The starting design is a 94-residue minibinder, modelled with a three-stranded sheet and a neighbouring helix resting against its target, an anti-sigma factor antagonist from Clostridia. All the structures and outcomes here are computed predictions, with no experiment behind them.

Target sequence: MLNIEKITEDGVLTVLLDGKLDTGTTPELSAAVENDAETAEKIIIDMENLKYISSAGLRLLLSLHKKMMPKEGLIIKNVNETNMEIFEFTGFADILNIE

Starting binder: PEELIRLLEEVAKEYPLFDEETLNLFKEALKEIPSVEIAVKENSKGEPYLAVRITYESKKGEVTKGGVVDLEDELDVEDAKEWLREVLEEYRNQ

Computed backbone of the complex, before any changes:
């Protein structure tokens, strides 16, 4: 189960995630940000309440990272210890901008 | 790769969703691709997942592919099979 909250201000899309970003829920996030990502200059993903991320979620974050590269970028915030270990083991910590 | 194959065989015994087809795809990657790292881990709630890192040299430089599979989630396991098929295809066609 994934709860998604969006806040848009001054070209910055902030996405607050609560739950799990896995194969079953990744399409919900993709659909939720599809149009906003086209117009946003910067995307912030807040993972404070995200308990788990799987391969499908990682691929979506990479896709958003690439889409935002010509703009102000994608920033990942508030990553917990478990998800940081996932990013580090899989090599995504070297690619994604994690604050 | 024999140590990691034994690990995967133990995973298949313990987690029925990690079926024979999935096991065989992981074995195929382990035997064919030079660097495949696999670990069984638990999240903060003790729920098991498989973490995977595949690295190889291509004509355009080093390629890294990372994956994570919830061993108790059917959709995650199905996604992992498709992911491995794509990784193997890319490796073979480089």
């Amino acid at each position: 189960m994934l709860n998604i909250e969006k806040i848009t201000e001054d070209g910055v899309l902030t996405v607050l995630l609560d739950g799990k970003l896995d194969t079953g829920t990744t399409p919900e996030l993709s659909a939720a940000v599809e149009n906003d990502a086209e117009t946003a200059e910067k995307i912030i993903i807040d993972m404070e309440n995200l308990k788990y991320i799987s391969s499908a979620g990682l691929r979506l974050l990479l896709s958003l990272h690439k889409k935002m590269m010509p703009k102000e970028g994608l920033i990942i915030k508030n990553v917990n210890e478990t998800n940081m270990e996932i990013f580090e083991f899989t090599g995504f910590a070297d690619i994604l901008n994690i604050e | 790769p024999e140590e990691l194959i034994r690990l995967l065989e133990e995973v298949a015994k313990e987690y029925p969703l990690f079926d024979e087809e999935t096991l065989n795809l992981f074995k195929e990657a382990l035997k064919e691709i030079p660097s495949v790292e696999i670990a069984v881990k638990e999240n903060s709630k003790g729920e098991p997942y498989l973490a995977v890192r595949i690295t190889y040299e291509s004509k355009k430089g080093e390629v890294t592919k990372g994956g994570v599979v919830d061993l108790e989630d059917e959709l995650d396991v199905e996604d992992a099979k498709e992911w491995l098929r794509e990784v193997l295809e890319e490796y073979r066609n480089q």

The binder's first two strands cover the target's Phe89 with Ala39, Lys41, Ala51 and Arg53. Binder residues Tyr49, Val68 and Asp70 gather around the target's Tyr52. From the binder's third helix, Leu75, Asp76 and Asp79 meet the target's Thr23. Each step makes substitutions in the binder, working from the best design so far and comparing against it.

## Step 1: Positions 49 and 75

Should we expect tyrosine 49 to arginine, with leucine 75 to isoleucine, to change binding?

Result: Yes, predicted binding is much worse, and no reliable pose emerges. On the second strand, Tyr49 lies against the target's Tyr52 and Ile86, a greasy surface that probably suits a ring better than a charge. Isoleucine also reshapes the contact with the target's Thr23, so either substitution could be responsible.

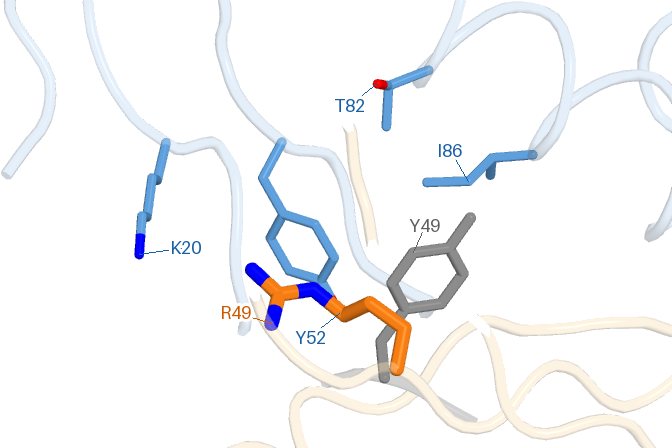
Tyrosine 49 to arginine, overlaid on the earlier pose near target Tyr52 and Ile86, with the old side chain gray, the new one orange and target residues blue. The close-ups each come from a single predicted structure, whose polar contacts are dashed; only those that persist from model to model count as bonds in the text.

## Step 2: Positions 41 and 53

Is lysine 41 to glutamate, with arginine 53 to leucine, bad news for binding?

Result: Yes, very bad news in the model, which cannot place the binder with confidence. Both original side chains lean on the target's Phe89. Their positive charges may also suit its acidic neighbours, Glu85 and Glu88, an advantage neither replacement offers.

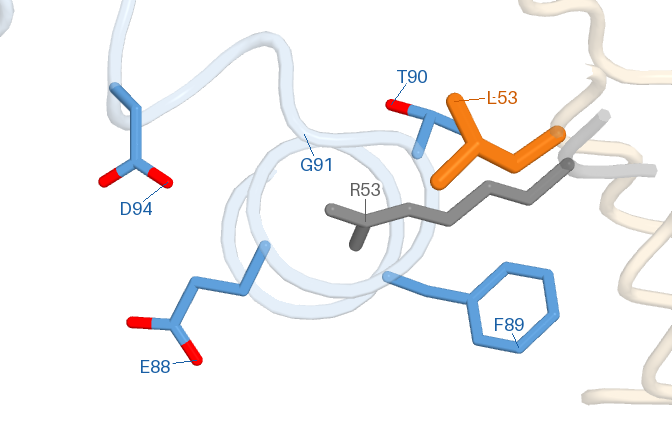
Arginine 53 to leucine near target Glu88, Phe89 and Thr90.

## Step 3: Positions 68 and 83

Does valine 68 to phenylalanine, with tryptophan 83 to aspartate, impair binding?

Result: Yes, the prediction is severely impaired, with no dependable pose. Val68, on the third strand, nestles against the target's Tyr52, Ser54 and Ile86 while its backbone hydrogen-bonds to Ser55. A ring may not fit there. Trp83 only grazes the target's Arg59, but losing it could unsettle the binder's own fold.

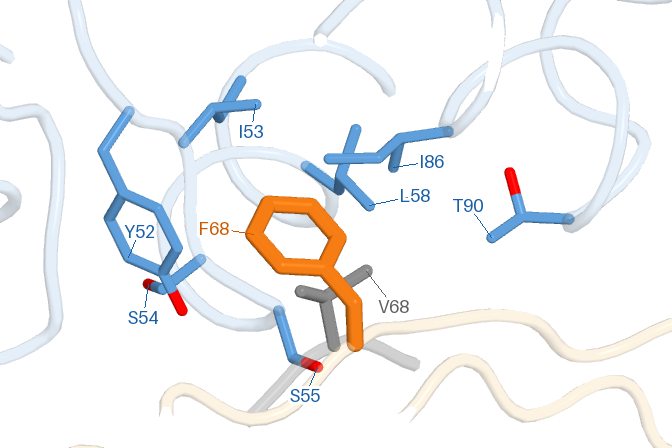
Valine 68 to phenylalanine among target Tyr52, Ser54, Ser55 and Ile86.

## Step 4: Positions 52 and 70

Will valine 52 to arginine, with aspartate 70 to histidine, leave binding intact or change it?

Result: The computed change is for the worse. The binder's new Arg52 hydrogen-bonds to the target's Ser55. His70 keeps Asp70's packing on the target's Tyr52 and adds contacts with Ile53 and Ser54. However, the binder's Tyr49 and Val68 lose touch with that tyrosine, and Val68 loses its backbone pairing with target Ser55. The new contacts seem a poor trade.

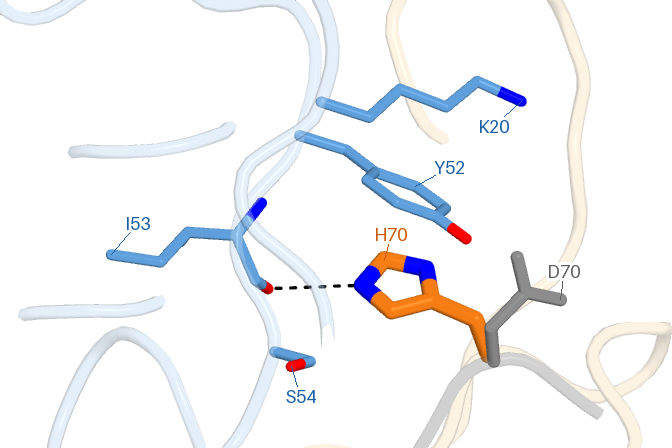
Aspartate 70 to histidine beside target Tyr52, Ile53 and Ser54.

## Step 5: Positions 45 and 79

Is lysine 45 to tyrosine, with aspartate 79 to tryptophan, unwelcome news for the binder?

Result: Yes, predicted binding falls. Tyr45, in a loop, settles on the target's Lys20 and Lys51, while Trp79 spreads over its Thr23, Ser55, Ala56 and Arg59. The added surface may not make up for losing Asp79's salt bridge to target Arg59 and Val68's packing on target Tyr52.

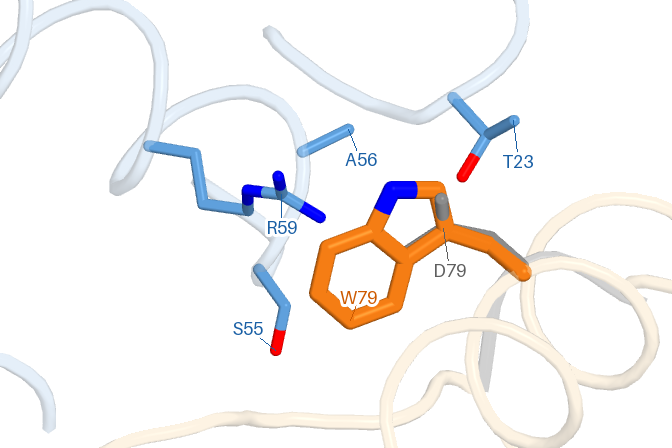
Aspartate 79 to tryptophan near target Thr23, Ser55, Ala56 and Arg59.

## Step 6: Positions 75 and 83

Does leucine 75 to glutamate, with tryptophan 83 to phenylalanine, weaken binding?

Result: Yes, sharply in the model, which finds no convincing arrangement. Glutamate replaces a greasy contact on the target's Thr23 and adds negative charge near its Asp22. The smaller ring at 83 might also support the binder's helix less well.

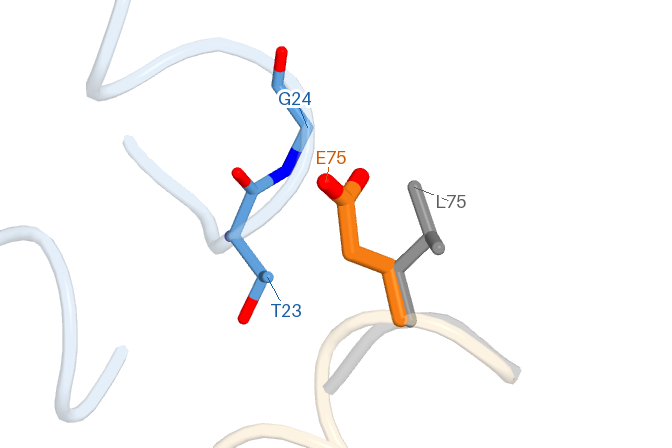
Leucine 75 to glutamate, overlaid on the earlier pose beside target Thr23 and Gly24.

## Step 7: Positions 17 and 75

Should we expect leucine 17 to alanine, with leucine 75 to alanine, to leave binding intact?

Result: No, it is predicted to get worse. Ala75 still rests on the target's Thr23, though with less side chain to offer. Loop position 17 has no lasting target contact in either form, so the contacts say little about the cause.

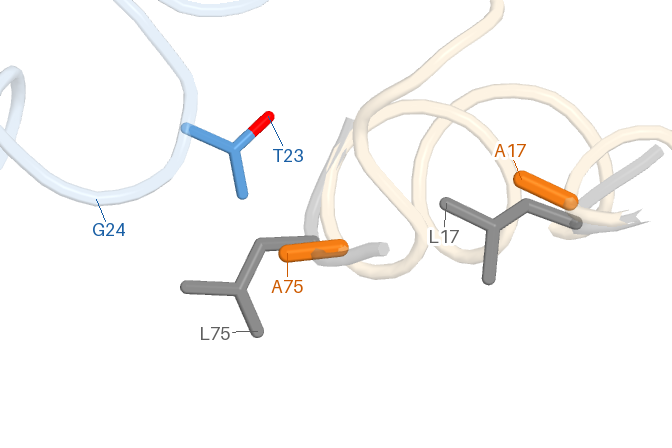
Leucine 75 to alanine and leucine 17 to alanine, with target Thr23 and Gly24.

## Step 8: Positions 68 and 76

Does valine 68 to glycine, with aspartate 76 to glutamate, spell trouble for binding?

Result: Yes, modelled binding declines, and the binder adopts a different pose. Gly68 gives up valine's contacts and pairs its backbone with the target's Gly24. Glu76 makes no steady contact, whereas Asp76 hydrogen-bonds to the target's Thr23 and Tyr52. The original residues probably help hold the binder in register.

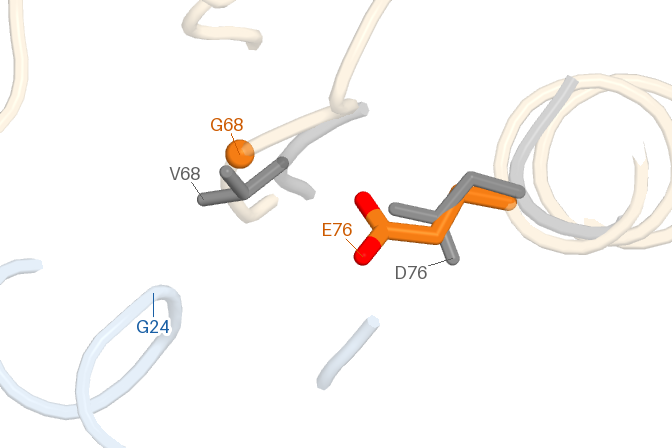
Valine 68 to glycine and aspartate 76 to glutamate near target Gly24, with the old binder overlaid on the new pose.

## Step 9: Positions 52 and 79

Does valine 52 to isoleucine, with aspartate 79 to glutamate, impair binding?

Result: Yes, predicted binding suffers. Ile52, like valine, only brushes the target's Phe89 and Thr90. Glu79 keeps the salt bridge to the target's Arg59 but packs against that arginine instead of Thr23. Length may matter as well as charge, although the isoleucine could also contribute.

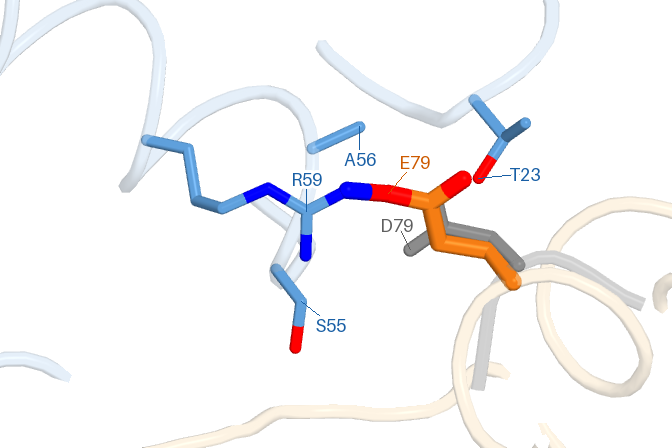
Aspartate 79 to glutamate near target Thr23 and Arg59.

## Step 10: Positions 49 and 68

Will tyrosine 49 to arginine, with valine 68 to phenylalanine, preserve binding or alter it?

Result: The prediction is far worse, with no trustworthy pose. Both substitutions disturb residues covering the target's Tyr52 and Ile86. Each has appeared in an earlier large loss, which suggests a sensitive patch, but neither has been tried alone.

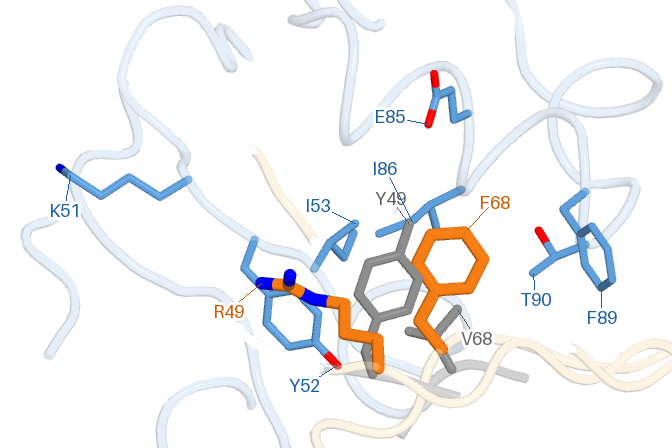
Valine 68 to phenylalanine and tyrosine 49 to arginine, overlaid on the earlier pose near target Tyr52, Ile86 and Phe89.

## Step 11: Positions 43 and 64

Is asparagine 43 to phenylalanine, with threonine 64 to isoleucine, bad news for binding?

Result: No, it is very good news in the model, and both substitutions carry forward. Asn43, on the first strand, only skims the target's Thr82, whereas Phe43 packs against its Lys20, Lys51 and Tyr52. A ring plausibly suits that aromatic neighbour and the lysines' hydrocarbon stems. Position 64 remains marginal, near the target's Thr90.

Elsewhere, the binder's Glu47 switches its salt bridge from target Lys20 to Lys51, Asp70 pairs with target Lys20, and Arg53 hydrogen-bonds to the target's Glu88 backbone.

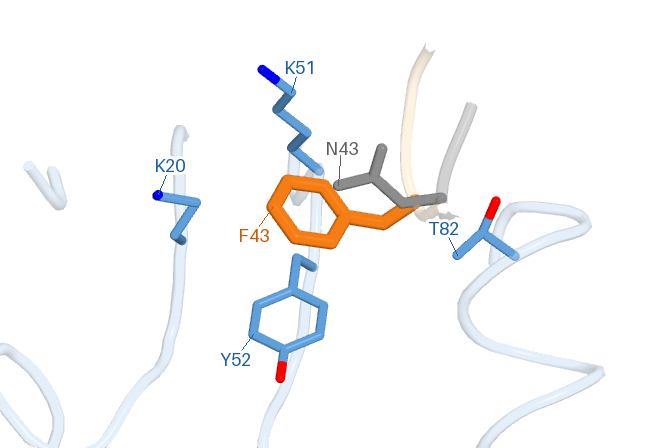
Asparagine 43 to phenylalanine near target Lys20, Lys51, Tyr52 and Thr82.

## Step 12: Positions 43 and 79

Does phenylalanine 43 to asparagine, with aspartate 79 to alanine, harm binding?

Result: Yes, the computed loss is large. Asn43 surrenders the ring's packing, and Ala79 cannot form a salt bridge with the target's Arg59. Since Ile64 is still present, this fits a useful role for Phe43, though the lost bridge prevents a clean test.

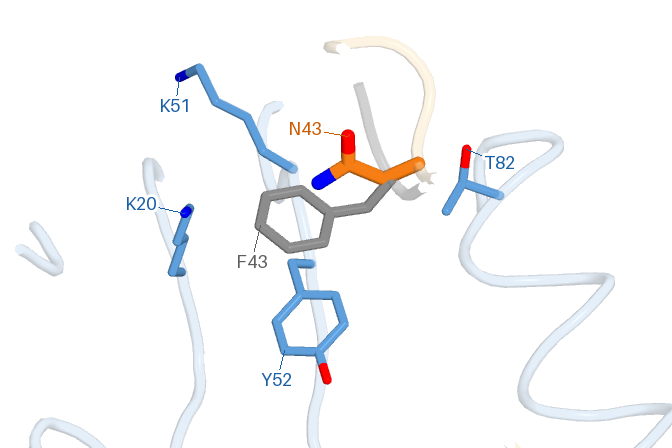
Phenylalanine 43 to asparagine near target Lys20, Lys51, Tyr52 and Thr82.

## Step 13: Positions 65 and 80

Should we expect lysine 65 to methionine, with alanine 80 to leucine, to change binding?

Result: Yes, predicted binding improves, and both are kept. Neither original residue touches the target steadily. Met65, on the third strand, just reaches the target's Thr90, and Leu80, in the third helix, stays clear. Nearby, Asp79 regains packing on target Thr23, lost in step 11. Better packing within the binder is possible, but the contacts offer no firm explanation.

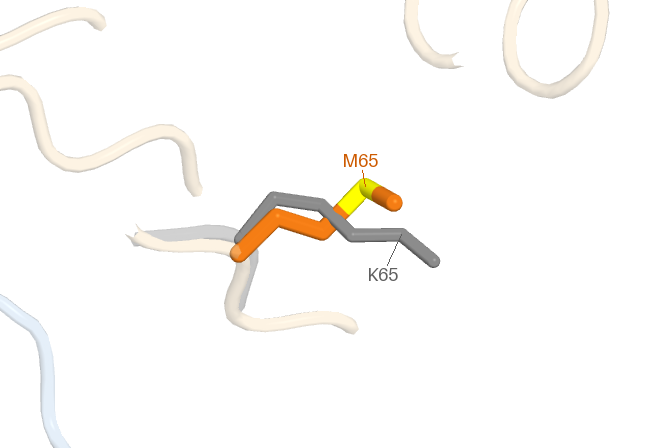
Lysine 65 to methionine, with no target residue close enough to draw.

## Step 14: Positions 49 and 53

Is tyrosine 49 to phenylalanine, with arginine 53 to methionine, a setback for binding?

Result: Yes, a large one in the model. Phe49 stays on the target's Tyr52 but trades Ile86 for Thr82. Met53 packs on the target's Phe89 and Thr90, yet cannot reproduce arginine's hydrogen bonds to the backbone of Glu88 and Phe89. The binder's Phe43 also slips off target Lys20 and Tyr52. The removed polar groups may help position the sheet.

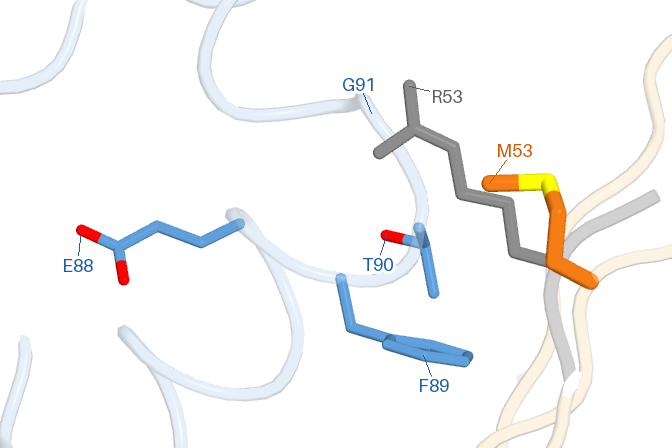
Arginine 53 to methionine beside target Glu88, Phe89 and Thr90.

## Step 15: Positions 17 and 69

Does leucine 17 to asparagine, with valine 69 to alanine, impair binding?

Result: No, it improves predicted binding, and both carry forward. Position 17 still has no lasting target contact, and Ala69, on the third strand, grazes the target's Tyr52 just as valine does. The contacts do not explain the gain.

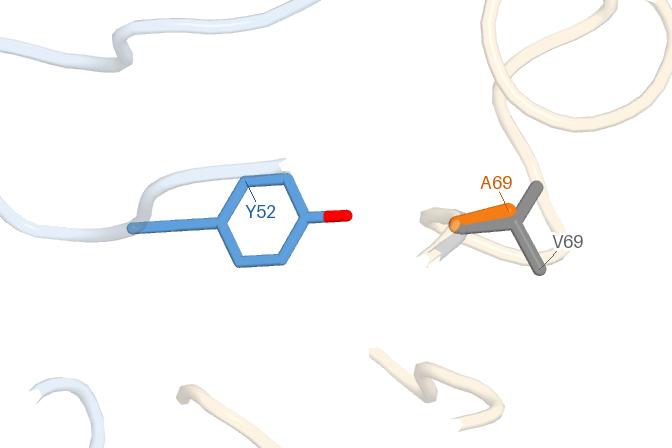
Valine 69 to alanine near target Tyr52.

## Step 16: Positions 39 and 51

Will alanine 39 to tryptophan, with alanine 51 to tryptophan, leave binding intact or change it?

Result: The modelled change is much for the worse. Both tryptophans touch the target's Phe89, as the alanines do, and Trp51 also reaches its Glu85 and Ile86. But Phe43, Tyr49 and Val68 lose packing on the target's Lys20, Ile86 and Ser54, respectively. The bulky rings probably prop the sheet away.

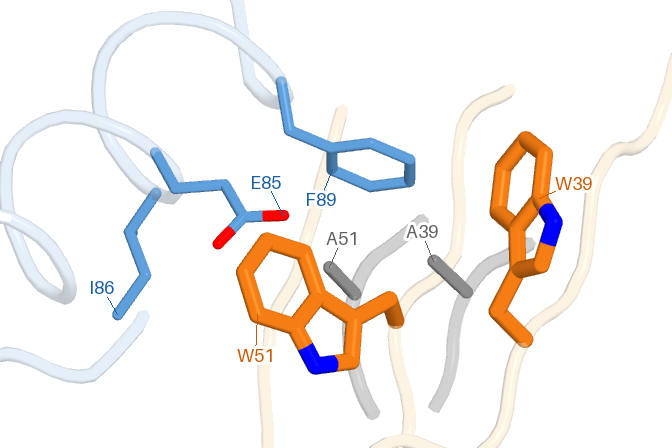
Alanine 51 to tryptophan and alanine 39 to tryptophan near target Glu85, Ile86 and Phe89.

## Step 17: Positions 53 and 76

Is arginine 53 to aspartate, with aspartate 76 to valine, bad news for binding?

Result: Yes, the prediction is far worse and yields no credible pose. Aspartate lacks arginine's reach and cannot donate its hydrogen bonds to the target's backbone. Valine removes a like charge near the target's Asp22, but also Asp76's means of bonding to target Thr23, Tyr52 and Ser54.

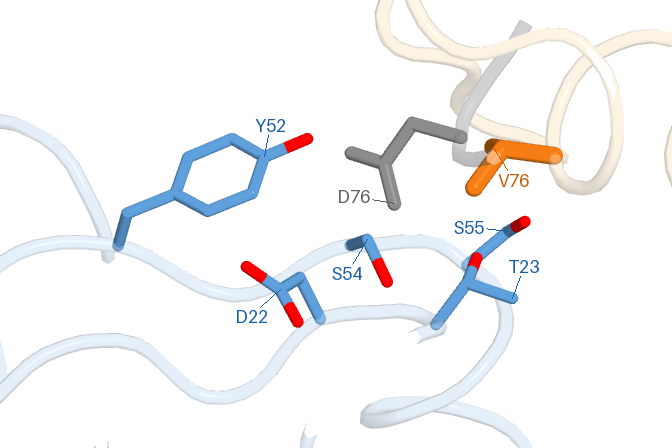
Aspartate 76 to valine among target Asp22, Thr23, Tyr52 and Ser54.

## What this target wants

The best design overall comes from step 15 and carries Asn17, Phe43, Ile64, Met65, Ala69 and Leu80. It is predicted to bind far better than the start, with a confidently modelled interface.

Final binder: PEELIRLLEEVAKEYPNFDEETLNLFKEALKEIPSVEIAVKEFSKGEPYLAVRITYESKKGEVIMGGVADLEDELDVEDLKEWLREVLEEYRNQ

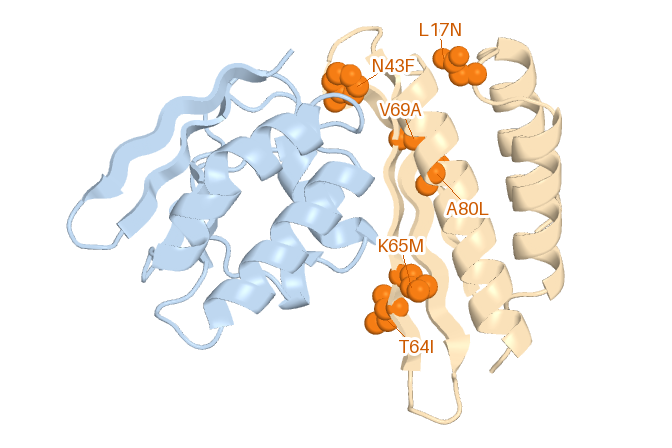
The whole final complex, with the target pale blue, the binder pale orange and side chains that differ from the start as orange spheres.

Because substitutions came in pairs, the preference at any single position is an inference. Around the target's Tyr52, the predictions favor aromatic Phe43 and Tyr49, plus a compact Val68 whose backbone can bond to target Ser55. Over the target's Phe89, they favor small alanines at 39 and 51, with Arg53 reaching the target's backbone.

Along the binder's third helix, they favor greasy Leu75 on target Thr23 and short acidic side chains: Asp76 for hydrogen bonds and Asp79 for target Arg59. The binder's Lys41, Glu47 and Asp70 complete the interface with salt bridges to the target's Glu85, Lys51 and Lys20, respectively.

The predictions argue against bulk at 39, 51 and 68, charge at 49 and 75, and giving up Arg53 or the helix aspartates. They favor new packing that leaves these established contacts in place.